The starting design is a nanobody of 116 residues, set against an archaeal protein containing a polymerase nucleotidyl transferase domain.

Target: MVRFSILFKNENLSKIIEFFLQNPSVELNQTELGRKLKMSKMTIIKWLSFLAKKEIINIKKMEVSNLCSLNKGKPLVKQLKILNNLMDVEELEDKFRDLSVNIQIYMYGSAARGEDVEDSDVDLLVVSDYLNSGGRAVSKKRPREVAGDRIISEIGELSKKIRREIKPVFFTSSEWINMEKNDKAFYERVEKDKIEILKLRWI

Starting nanobody: EVQLVESGGGLVQAGGSLGLSCSASGLNFRYYEHGWYRQAPGKQREFVARINYFGNTDYADTVKGRFTISRDNAKNTVYLQMNSLKPEDTAVYYCSSSQGSPPRYWGQGTLVTVSS

Computed backbone of the complex, before any changes:
């Protein structure tokens, strides 16, 4: 039985799970993992055996050592990866809470499907009517211009903090709707995958 | 209407330098990725450089270390500084803008000729 209280019952267990979710392409032996996480051989063997029984990781037995990797093909693990990716960008809501703008942010692409690897971009769709291109009304509203600069800078700072490239694309509502005509394949792909991260409304 | 207008092209001797500019209008410049592409006679258009919303840059291997892309959000202008020019750099240079890949808007191009 796999429950949150079982998967995260121990600090060392949780650190091992986190390591593999953040390093989904890595395959390494138990000694190397223990050295990376500063854990004893007994601790590593205990928790890797536990995770292998739960099918969270794969253990490939070799003559000299065992190679461990994330079980990326398991549906539950794919959901854990999506959860981990959402946690990476969670603080954006707090960073933007006091902004004077209406904004919607969605995660899409491989990160939203749980199919991302270490060097995959975290794709964000940013929709806000305060980003109206060429709009004279947009350029005349000081709070929205300030908020726009902050939106770009906060996403950039988060990207550095999580050590992952965040690739935002910015649209007004009308620009995004028009993408169904202008680039139908991209529009449909994003609409299929997107997960809402935040929606801020300012009256 | 969106317009991208390149300037700064011309004739320069090998080893010389040339600065290109692209003035953009009709779009919210800050929220676009901008780039430069080039097309030599009889060849396909090729990527040269791009600069994203954060100011991060990317270059074709053939121009790394010689070309520098930059942007001025206050002037709605993207620049390409080209140093140590070679005859192989002779091409029509196009400015581009996108809200994601691929580029959505293109300029009409400016000719750069590098003589030996």
């Amino acid at each position: 039985m796999v429950r949150f209280s079982i998967l995260f019952k121990n600090e060392n267990l949780s650190k091992i799970i986190e390591f593999f979710l953040q390093n989904p392409s890595v395959e390494l032996n138990q000694t190397e993992l223990g050295r990376k996480l500063k854990m004893s051989k007994m601790t590593i063997i205990k928790w890797l055996s536990f995770l292998a029984k739960k099918e969270i990781i794969n253990i490939k037995k070799m003559e000299v050592s065992n190679l461990c990797s994330l079980n990326k093909g398991k549906p539950l693990v794919k959901q854990l990866k999506i959860l981990n990716n959402l946690m990476d960008v969670e603080e954006l809501e707090d960073k933007f809470r006091d902004l004077s703008v209406n904004i919607q942010i969605y995660m899409y692409g491989s990160a939203a499907r749980g199919e991302d690897v270490e060097d995959s971009d975290v794709d964000l769709l940013v929709v806000s009517d305060y980003l109206n291109s060429g709009g004279r009304a947009v350029s005349k509203k000081r709070p929205r211009e300030v908020a726009g600069d902050r939106i770009i800078s906060e996403i950039g700072e988060l990207s550095k903090k999580i050590r992952r490239e965040i690739k935002p694309v910015f649209f007004t509502s009308s620009e995004w709707i028009n993408m169904e005509k202008n680039d139908k394949a991209f529009y449909e792909r994003v609409e299929k995958d997107k997960i809402e991260i935040l929606k801020l409304r300012w009256i | 209407e969106v317009q991208l207008v390149e300037s700064g092209g011309g004739l320069v001797q090998a080893g010389g330098s040339l600065g290109l500019s692209c003035s953009a209008s009709g779009l919210n410049f800050r929220y676009y990725e901008h780039g430069w592409y080039r097309q030599a006679p009889g060849k396909q258009r090729e990527f040269v450089a791009r600069i994203n919303y954060f100011g991060n840059t990317d270059y074709a291997d053939t121009v790394k270390g010689r070309f520098t892309i930059s942007r001025d959000n206050a002037k709605n202008t993207v620049y390409l500084q080209m140093n140590s020019l070679k005859p192989e750099d002779t091409a029509v240079y196009y400015c581009s803008s996108s809200q994601g890949s691929p580029p959505r808007y293109w300029g009409q191009g400016t000719l750069v000729t590098v003589s030996s």

Residues are numbered sequentially along each chain, without an antibody scheme. Every structure and binding outcome here is computed from models rather than measured.

All three binding loops meet the target. In CDR1, Asn28 hydrogen-bonds to the backbone of target Leu131, Arg30 forms a salt bridge with Asp149, and Tyr31 rests against Leu131, Gly148, Ile152 and Phe170. In CDR2, Tyr53 covers Pro168 and Phe170 on a target strand, while Phe54 lies between Pro168 and the helix bearing Ile152, Ile155 and Gly156. In CDR3, Gln99 leans on target Phe171 and hydrogen-bonds to Glu175 and the Phe170 backbone.

Each variant changes the nanobody and is compared with the working design, the best one so far.

## Variant 1: positions 27 and 53

Does binding survive glutamine in place of Leu27 and glutamate in place of Tyr53?

Result: No, it is predicted to weaken sharply, so the starting design stays.

The model cannot place this variant reliably. Leu27 only grazes target Gly134, whereas Tyr53 covers nonpolar Pro168 and Phe170. Burying a charge there is the likelier problem, though the changes are not separated.

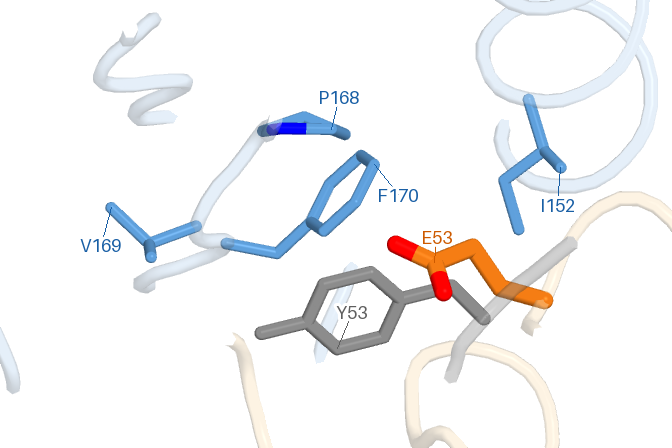
Glutamate in place of Tyr53 near target Pro168 and Phe170, with the old side chain gray, the new one orange and target residues blue. Dashes in these pictures mark polar contacts in a single prediction; the discussion ignores those that don't recur across predictions.

## Variant 2: positions 27, 28 and 53

With alanine in place of Leu27, glutamine in place of Asn28 and phenylalanine in place of Tyr53, how would the binder fare?

Result: Likely worse, and the changes are dropped.

Again no dependable pose emerges. Phenylalanine retains the ring at 53, and the longer glutamine might disturb the bond to target Leu131, but the loss cannot be assigned to any one change.

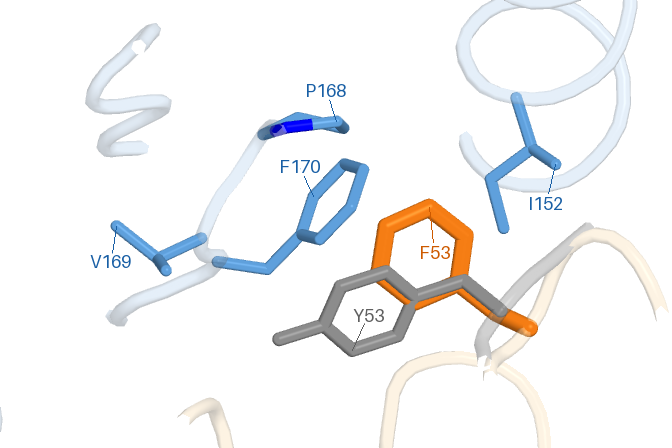
Phenylalanine in place of Tyr53, near target Ile152, Pro168 and Phe170.

## Variant 3: position 102

Is lysine in place of Pro102 expected to keep, gain or lose binding?

Result: It is likely to gain, and Lys102 enters the working design.

Proline in this CDR3 position only brushes target Asp183, while lysine settles against it. A long, positive side chain plausibly suits that acidic neighbor, although no salt bridge appears in this model.

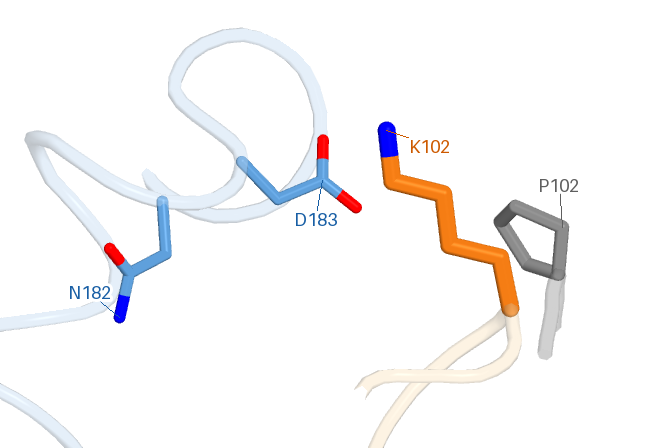
Lysine in place of Pro102, near target Asn182 and Asp183.

## Variant 4: positions 30, 53 and 54

What do asparagine in place of Arg30, phenylalanine in place of Tyr53 and proline in place of Phe54 do to affinity?

Result: They lower predicted affinity steeply, and none is kept.

The binder's position becomes uncertain. Asparagine cannot form Arg30's salt bridge with target Asp149, and phenylalanine cannot make the hydrogen bond Tyr53 now offers the Pro168 backbone. Proline also removes the broad ring covering target Ile152, Ile155 and Gly156. Any of these could contribute.

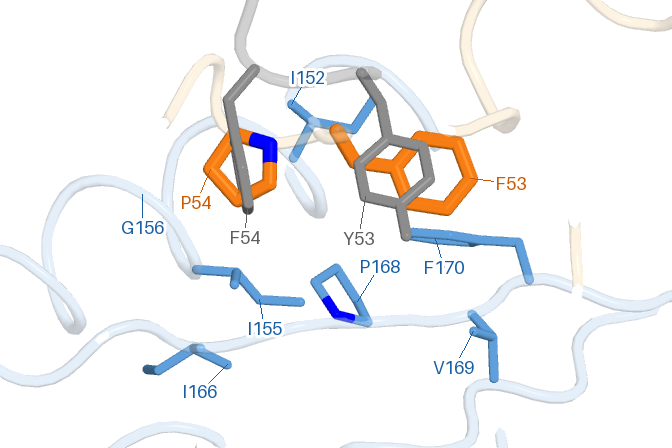
Phenylalanine in place of Tyr53 and proline in place of Phe54, near target Ile152, Ile155, Gly156 and Pro168.

## Variant 5: position 31

Tighter or looser binding with phenylalanine in place of Tyr31?

Result: Neither, really, by prediction. The working design keeps Tyr31.

The ring still meets target Leu131, Gly148, Ile152 and Phe170. Tyrosine's hydrogen bond to the Gly148 backbone disappears, while binder Arg30 gains one to the backbone of target Glu145. The hydroxyl seems dispensable.

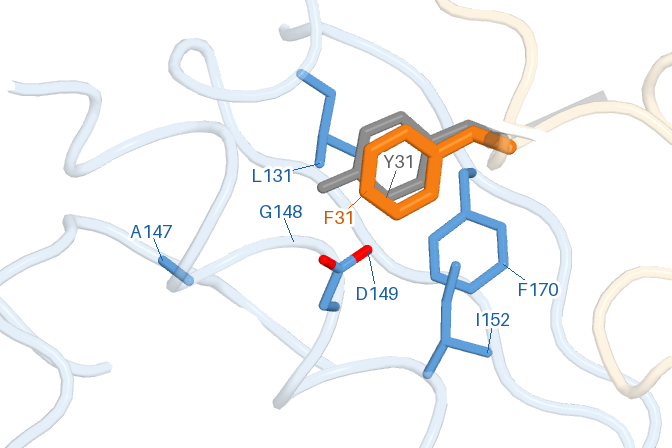
Phenylalanine in place of Tyr31, among target Leu131, Gly148, Ile152 and Phe170.

## Variant 6: position 101

Does binding survive proline in place of Ser101?

Result: Yes, it is predicted to stay about the same, and the change is set aside.

Serine has no lasting contact here, whereas proline rests against target Phe186. Proline often pairs well with aromatic rings, but this contact alone brings no clear benefit.

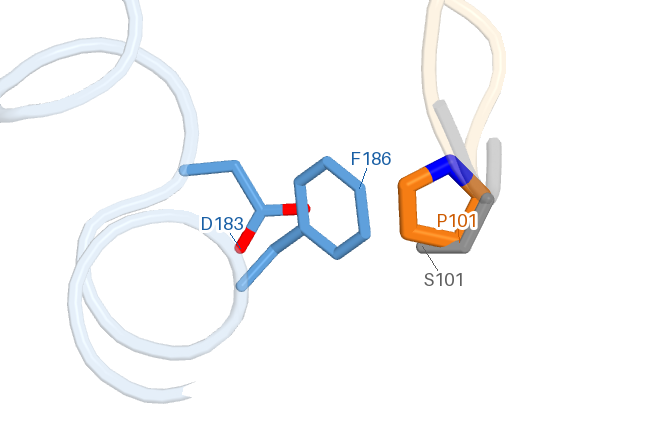
Proline in place of Ser101, near target Asp183 and Phe186.

## Variant 7: positions 31 and 101

Were the binder to carry both phenylalanine in place of Tyr31 and proline in place of Ser101, how would it fare?

Result: Likely better, and both join the working design.

Phe31 keeps its nonpolar neighbors and Pro101 meets target Phe186, just as they do separately. Two small benefits may add up to a visible one, but the contacts show nothing unique to the pair.

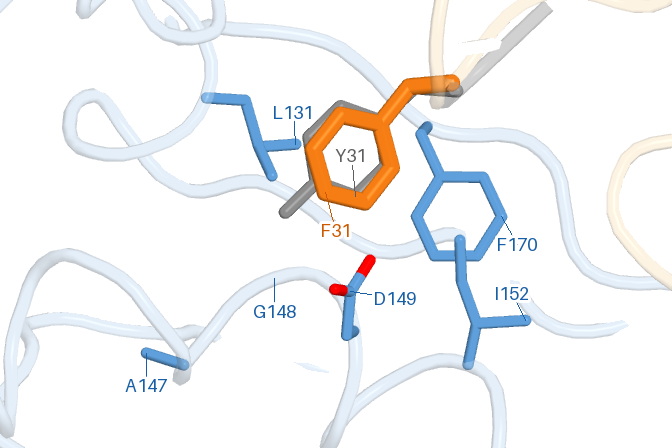
Phenylalanine in place of Tyr31, beside target Leu131, Gly148, Ile152 and Phe170.

## Variant 8: position 99

Should tyrosine in place of Gln99 keep, gain or lose binding?

Result: It is likely to lose a great deal, so Gln99 stays.

Tyrosine still touches target Phe171, reaches Met179 and Phe186, and hydrogen-bonds to Asp183. But glutamine's bonds to Glu175 and the Phe170 backbone vanish. Binder Pro101 also leaves Phe186, and Asn28 stops resting against Leu131. The new contacts apparently cannot replace an amide that both donates and accepts hydrogen bonds in the right spot.

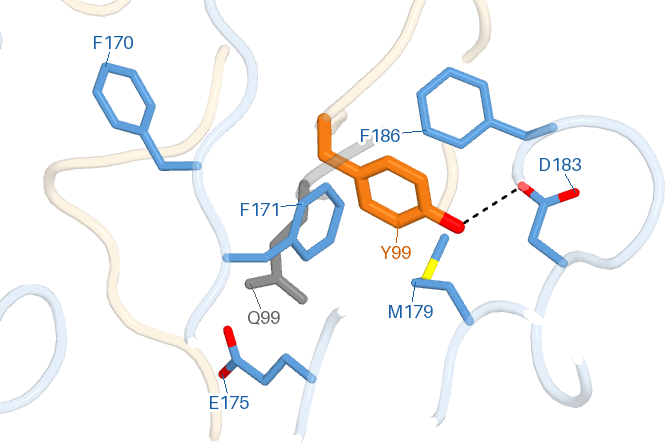
Tyrosine in place of Gln99, near target Phe170, Phe171, Glu175 and Phe186.

## Variant 9: positions 53 and 101

What happens to affinity with phenylalanine in place of Tyr53 and serine in place of Pro101?

Result: Predicted affinity falls, and the working design stands.

Phe53 stays against target Pro168 and Phe170 but loses the bond to the Pro168 backbone. Ser101 touches Phe186 and bonds to Asp183. Restoring serine breaks up the pair from variant 7, so the missing hydroxyl at 53 need not be the cause.

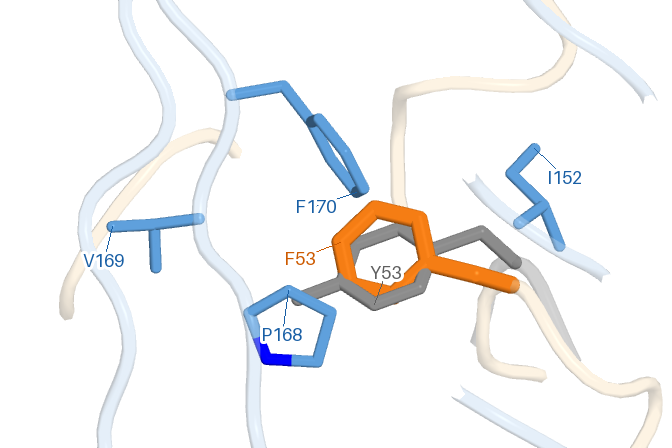
Phenylalanine in place of Tyr53, beside target Pro168 and Phe170.

## Variant 10: position 53

Tighter or looser with aspartate in place of Tyr53?

Result: Much looser, as modeled, so Tyr53 remains.

The model finds no trustworthy placement, and this time a single change is responsible. A short, charged side chain probably cannot cover target Pro168 and Phe170 and pays heavily for leaving water. That fits the glutamate result in variant 1.

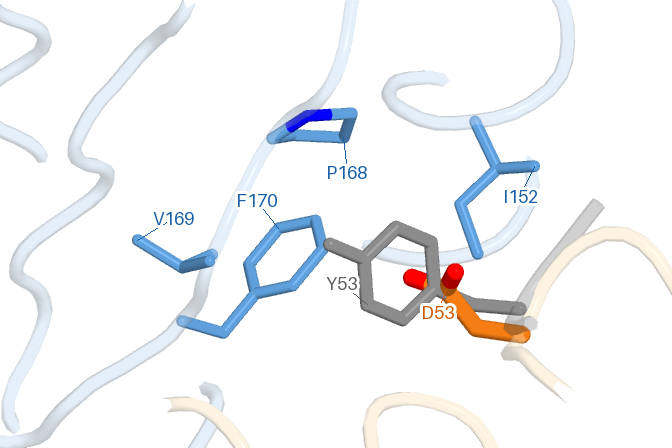
Aspartate in place of Tyr53, near target Ile152, Pro168 and Phe170.

## Variant 11: positions 28, 31 and 53

Does binding survive threonine in place of Asn28, tyrosine in place of Phe31 and phenylalanine in place of Tyr53?

Result: No, it is expected to weaken, and all three are discarded.

Thr28 trades target Leu131 for contact and a hydrogen bond with Asn132. Tyr31 keeps the same neighbors, and Phe53 again lacks the Pro168 backbone bond. Restoring Tyr31 undoes the other half of the pair from variant 7, which may be explanation enough.

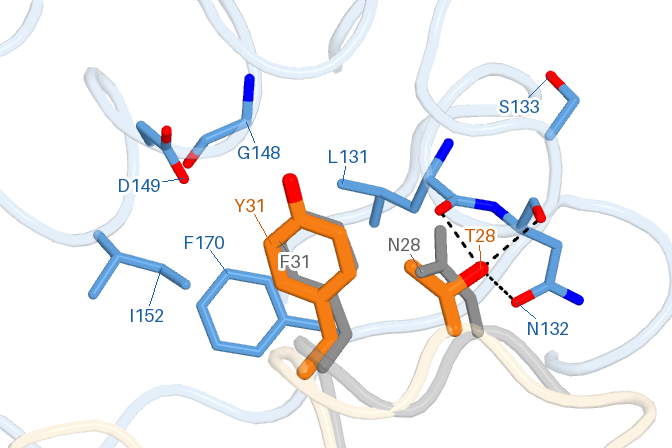
Tyrosine in place of Phe31 and threonine in place of Asn28, near target Leu131, Asn132, Ile152 and Phe170.

## Variant 12: positions 99 and 104

How would the binder fare with methionine in place of Gln99 and asparagine in place of Arg104?

Result: Likely far worse, so neither carries forward.

Methionine lies against target Phe171 and Glu175 but makes none of glutamine's hydrogen bonds. Asn104, also in CDR3, loses arginine's contact with target Asn182. Together with variant 8, this suggests that filling the space at 99 is insufficient, though position 104 may share the cost.

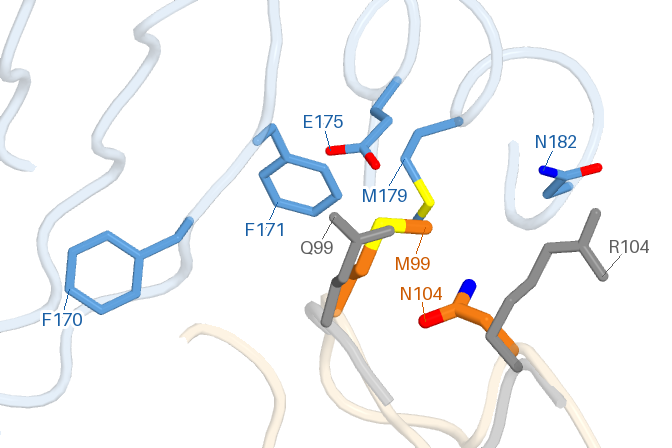
Methionine in place of Gln99 and asparagine in place of Arg104, near target Phe171, Glu175 and Asn182.

## Variant 13: positions 30, 32 and 104

Is binding kept, gained or lost with asparagine in place of both Arg30 and Tyr32, and glutamine in place of Arg104?

Result: Much of it is likely lost, and the working design is unchanged.

Asn30 reduces the salt bridge with target Asp149 to a hydrogen bond and no longer reaches Ile152. Asn32 loses tyrosine's bond to Glu175, and Gln104 leaves Asn182 and merely skims Met179. Binder Asn28 also eases away from Leu131. Shorter side chains and less positive charge plausibly suit this acid-bearing surface poorly.

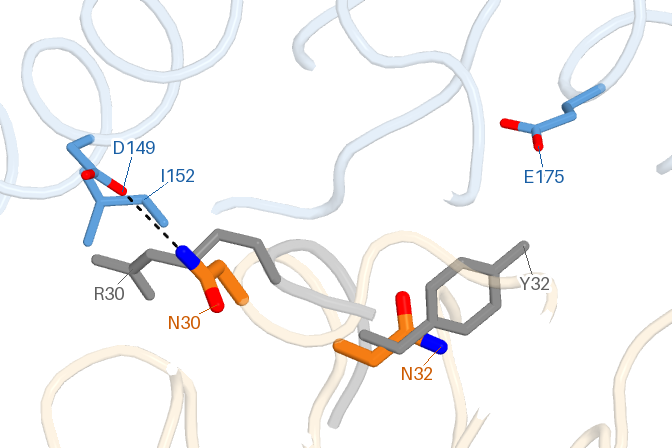
Asparagine in place of both Arg30 and Tyr32, near target Asp149, Ile152 and Glu175.

## Variant 14: positions 27, 28 and 53

What do asparagine in place of Leu27, threonine in place of Asn28 and methionine in place of Tyr53 do to affinity?

Result: They raise predicted affinity, and all three enter the working design.

Met53 gives up the backbone bond but touches target Ile152 as well as Pro168 and Phe170, perhaps because a flexible, nonpolar chain molds to the patch. Asn27 grazes Asn132, and Thr28 has no persistent contact. Elsewhere, binder Arg30 lies closer against Asp149 and Lys102 gains a salt bridge with Asp183. No single change can claim the gain, but the bonds from Asn28 and Tyr53 appear replaceable.

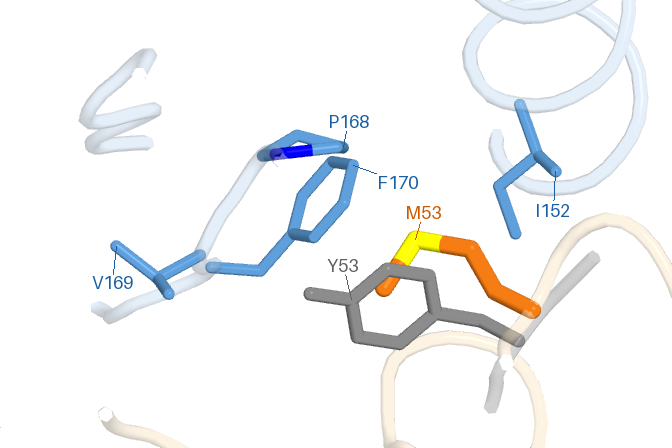
Methionine in place of Tyr53, beside target Ile152, Pro168 and Phe170.

## Variant 15: positions 30, 98 and 105

Tighter or looser with lysine in place of Arg30, arginine in place of Ser98 and tryptophan in place of Tyr105?

Result: Tighter, by prediction, and this becomes the working design.

Lys30 preserves the salt bridge with target Asp149 but lets go of Ile152. CDR3 positions 98 and 105 have no stable target contact before or after. Binder Lys102 loses its salt bridge, and Arg104 loses a hydrogen bond to target Asn182. These contacts do not explain the improvement.

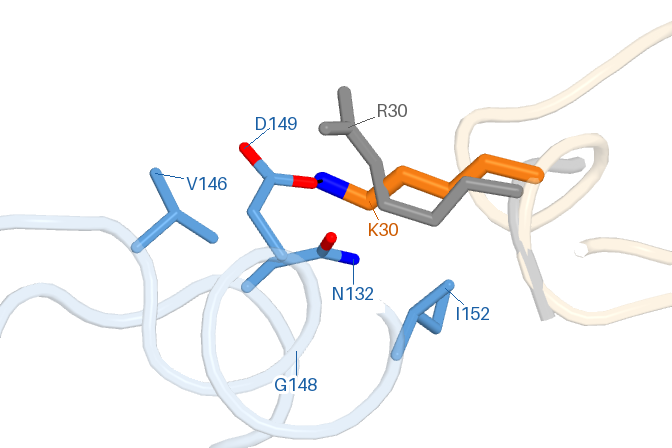
Lysine in place of Arg30, near target Asp149 and Ile152.

## What this target wants

Variant 15 is the best design overall, predicted to bind far better than the start, with a confidently modeled interface.

Final nanobody: EVQLVESGGGLVQAGGSLGLSCSASGNTFKFYEHGWYRQAPGKQREFVARINMFGNTDYADTVKGRFTISRDNAKNTVYLQMNSLKPEDTAVYYCSSRQGPKPRWWGQGTLVTVSS

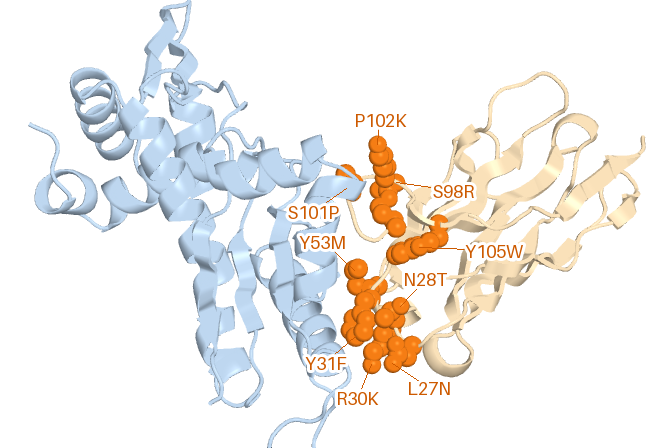
The whole final complex, with the target pale blue, the binder pale orange and side chains that differ from the start as orange spheres.

The predictions favor a nonpolar center, with binder Phe31, Met53 and Phe54 covering the target surface around Ile152, Pro168 and Phe170. They also favor glutamine at 99, hydrogen-bonded to target Glu175 and the Phe170 backbone, and a positive side chain at 30, facing Asp149.

At the edges, binder Pro101 meets target Phe186 and helps when paired with Phe31, while Asn27 makes a backbone hydrogen bond with Asn132. Lysine is favored over proline at 102, although its contact with target Asp183 does not persist in the final model.

The clearest things to avoid, by these predictions, are an acidic residue at 53 and replacements at 99 that sacrifice glutamine's hydrogen bonds. Proline at 54, phenylalanine at 53 and shorter neutral residues at 30, 32 and 104 also warrant caution, though each appears only alongside other changes.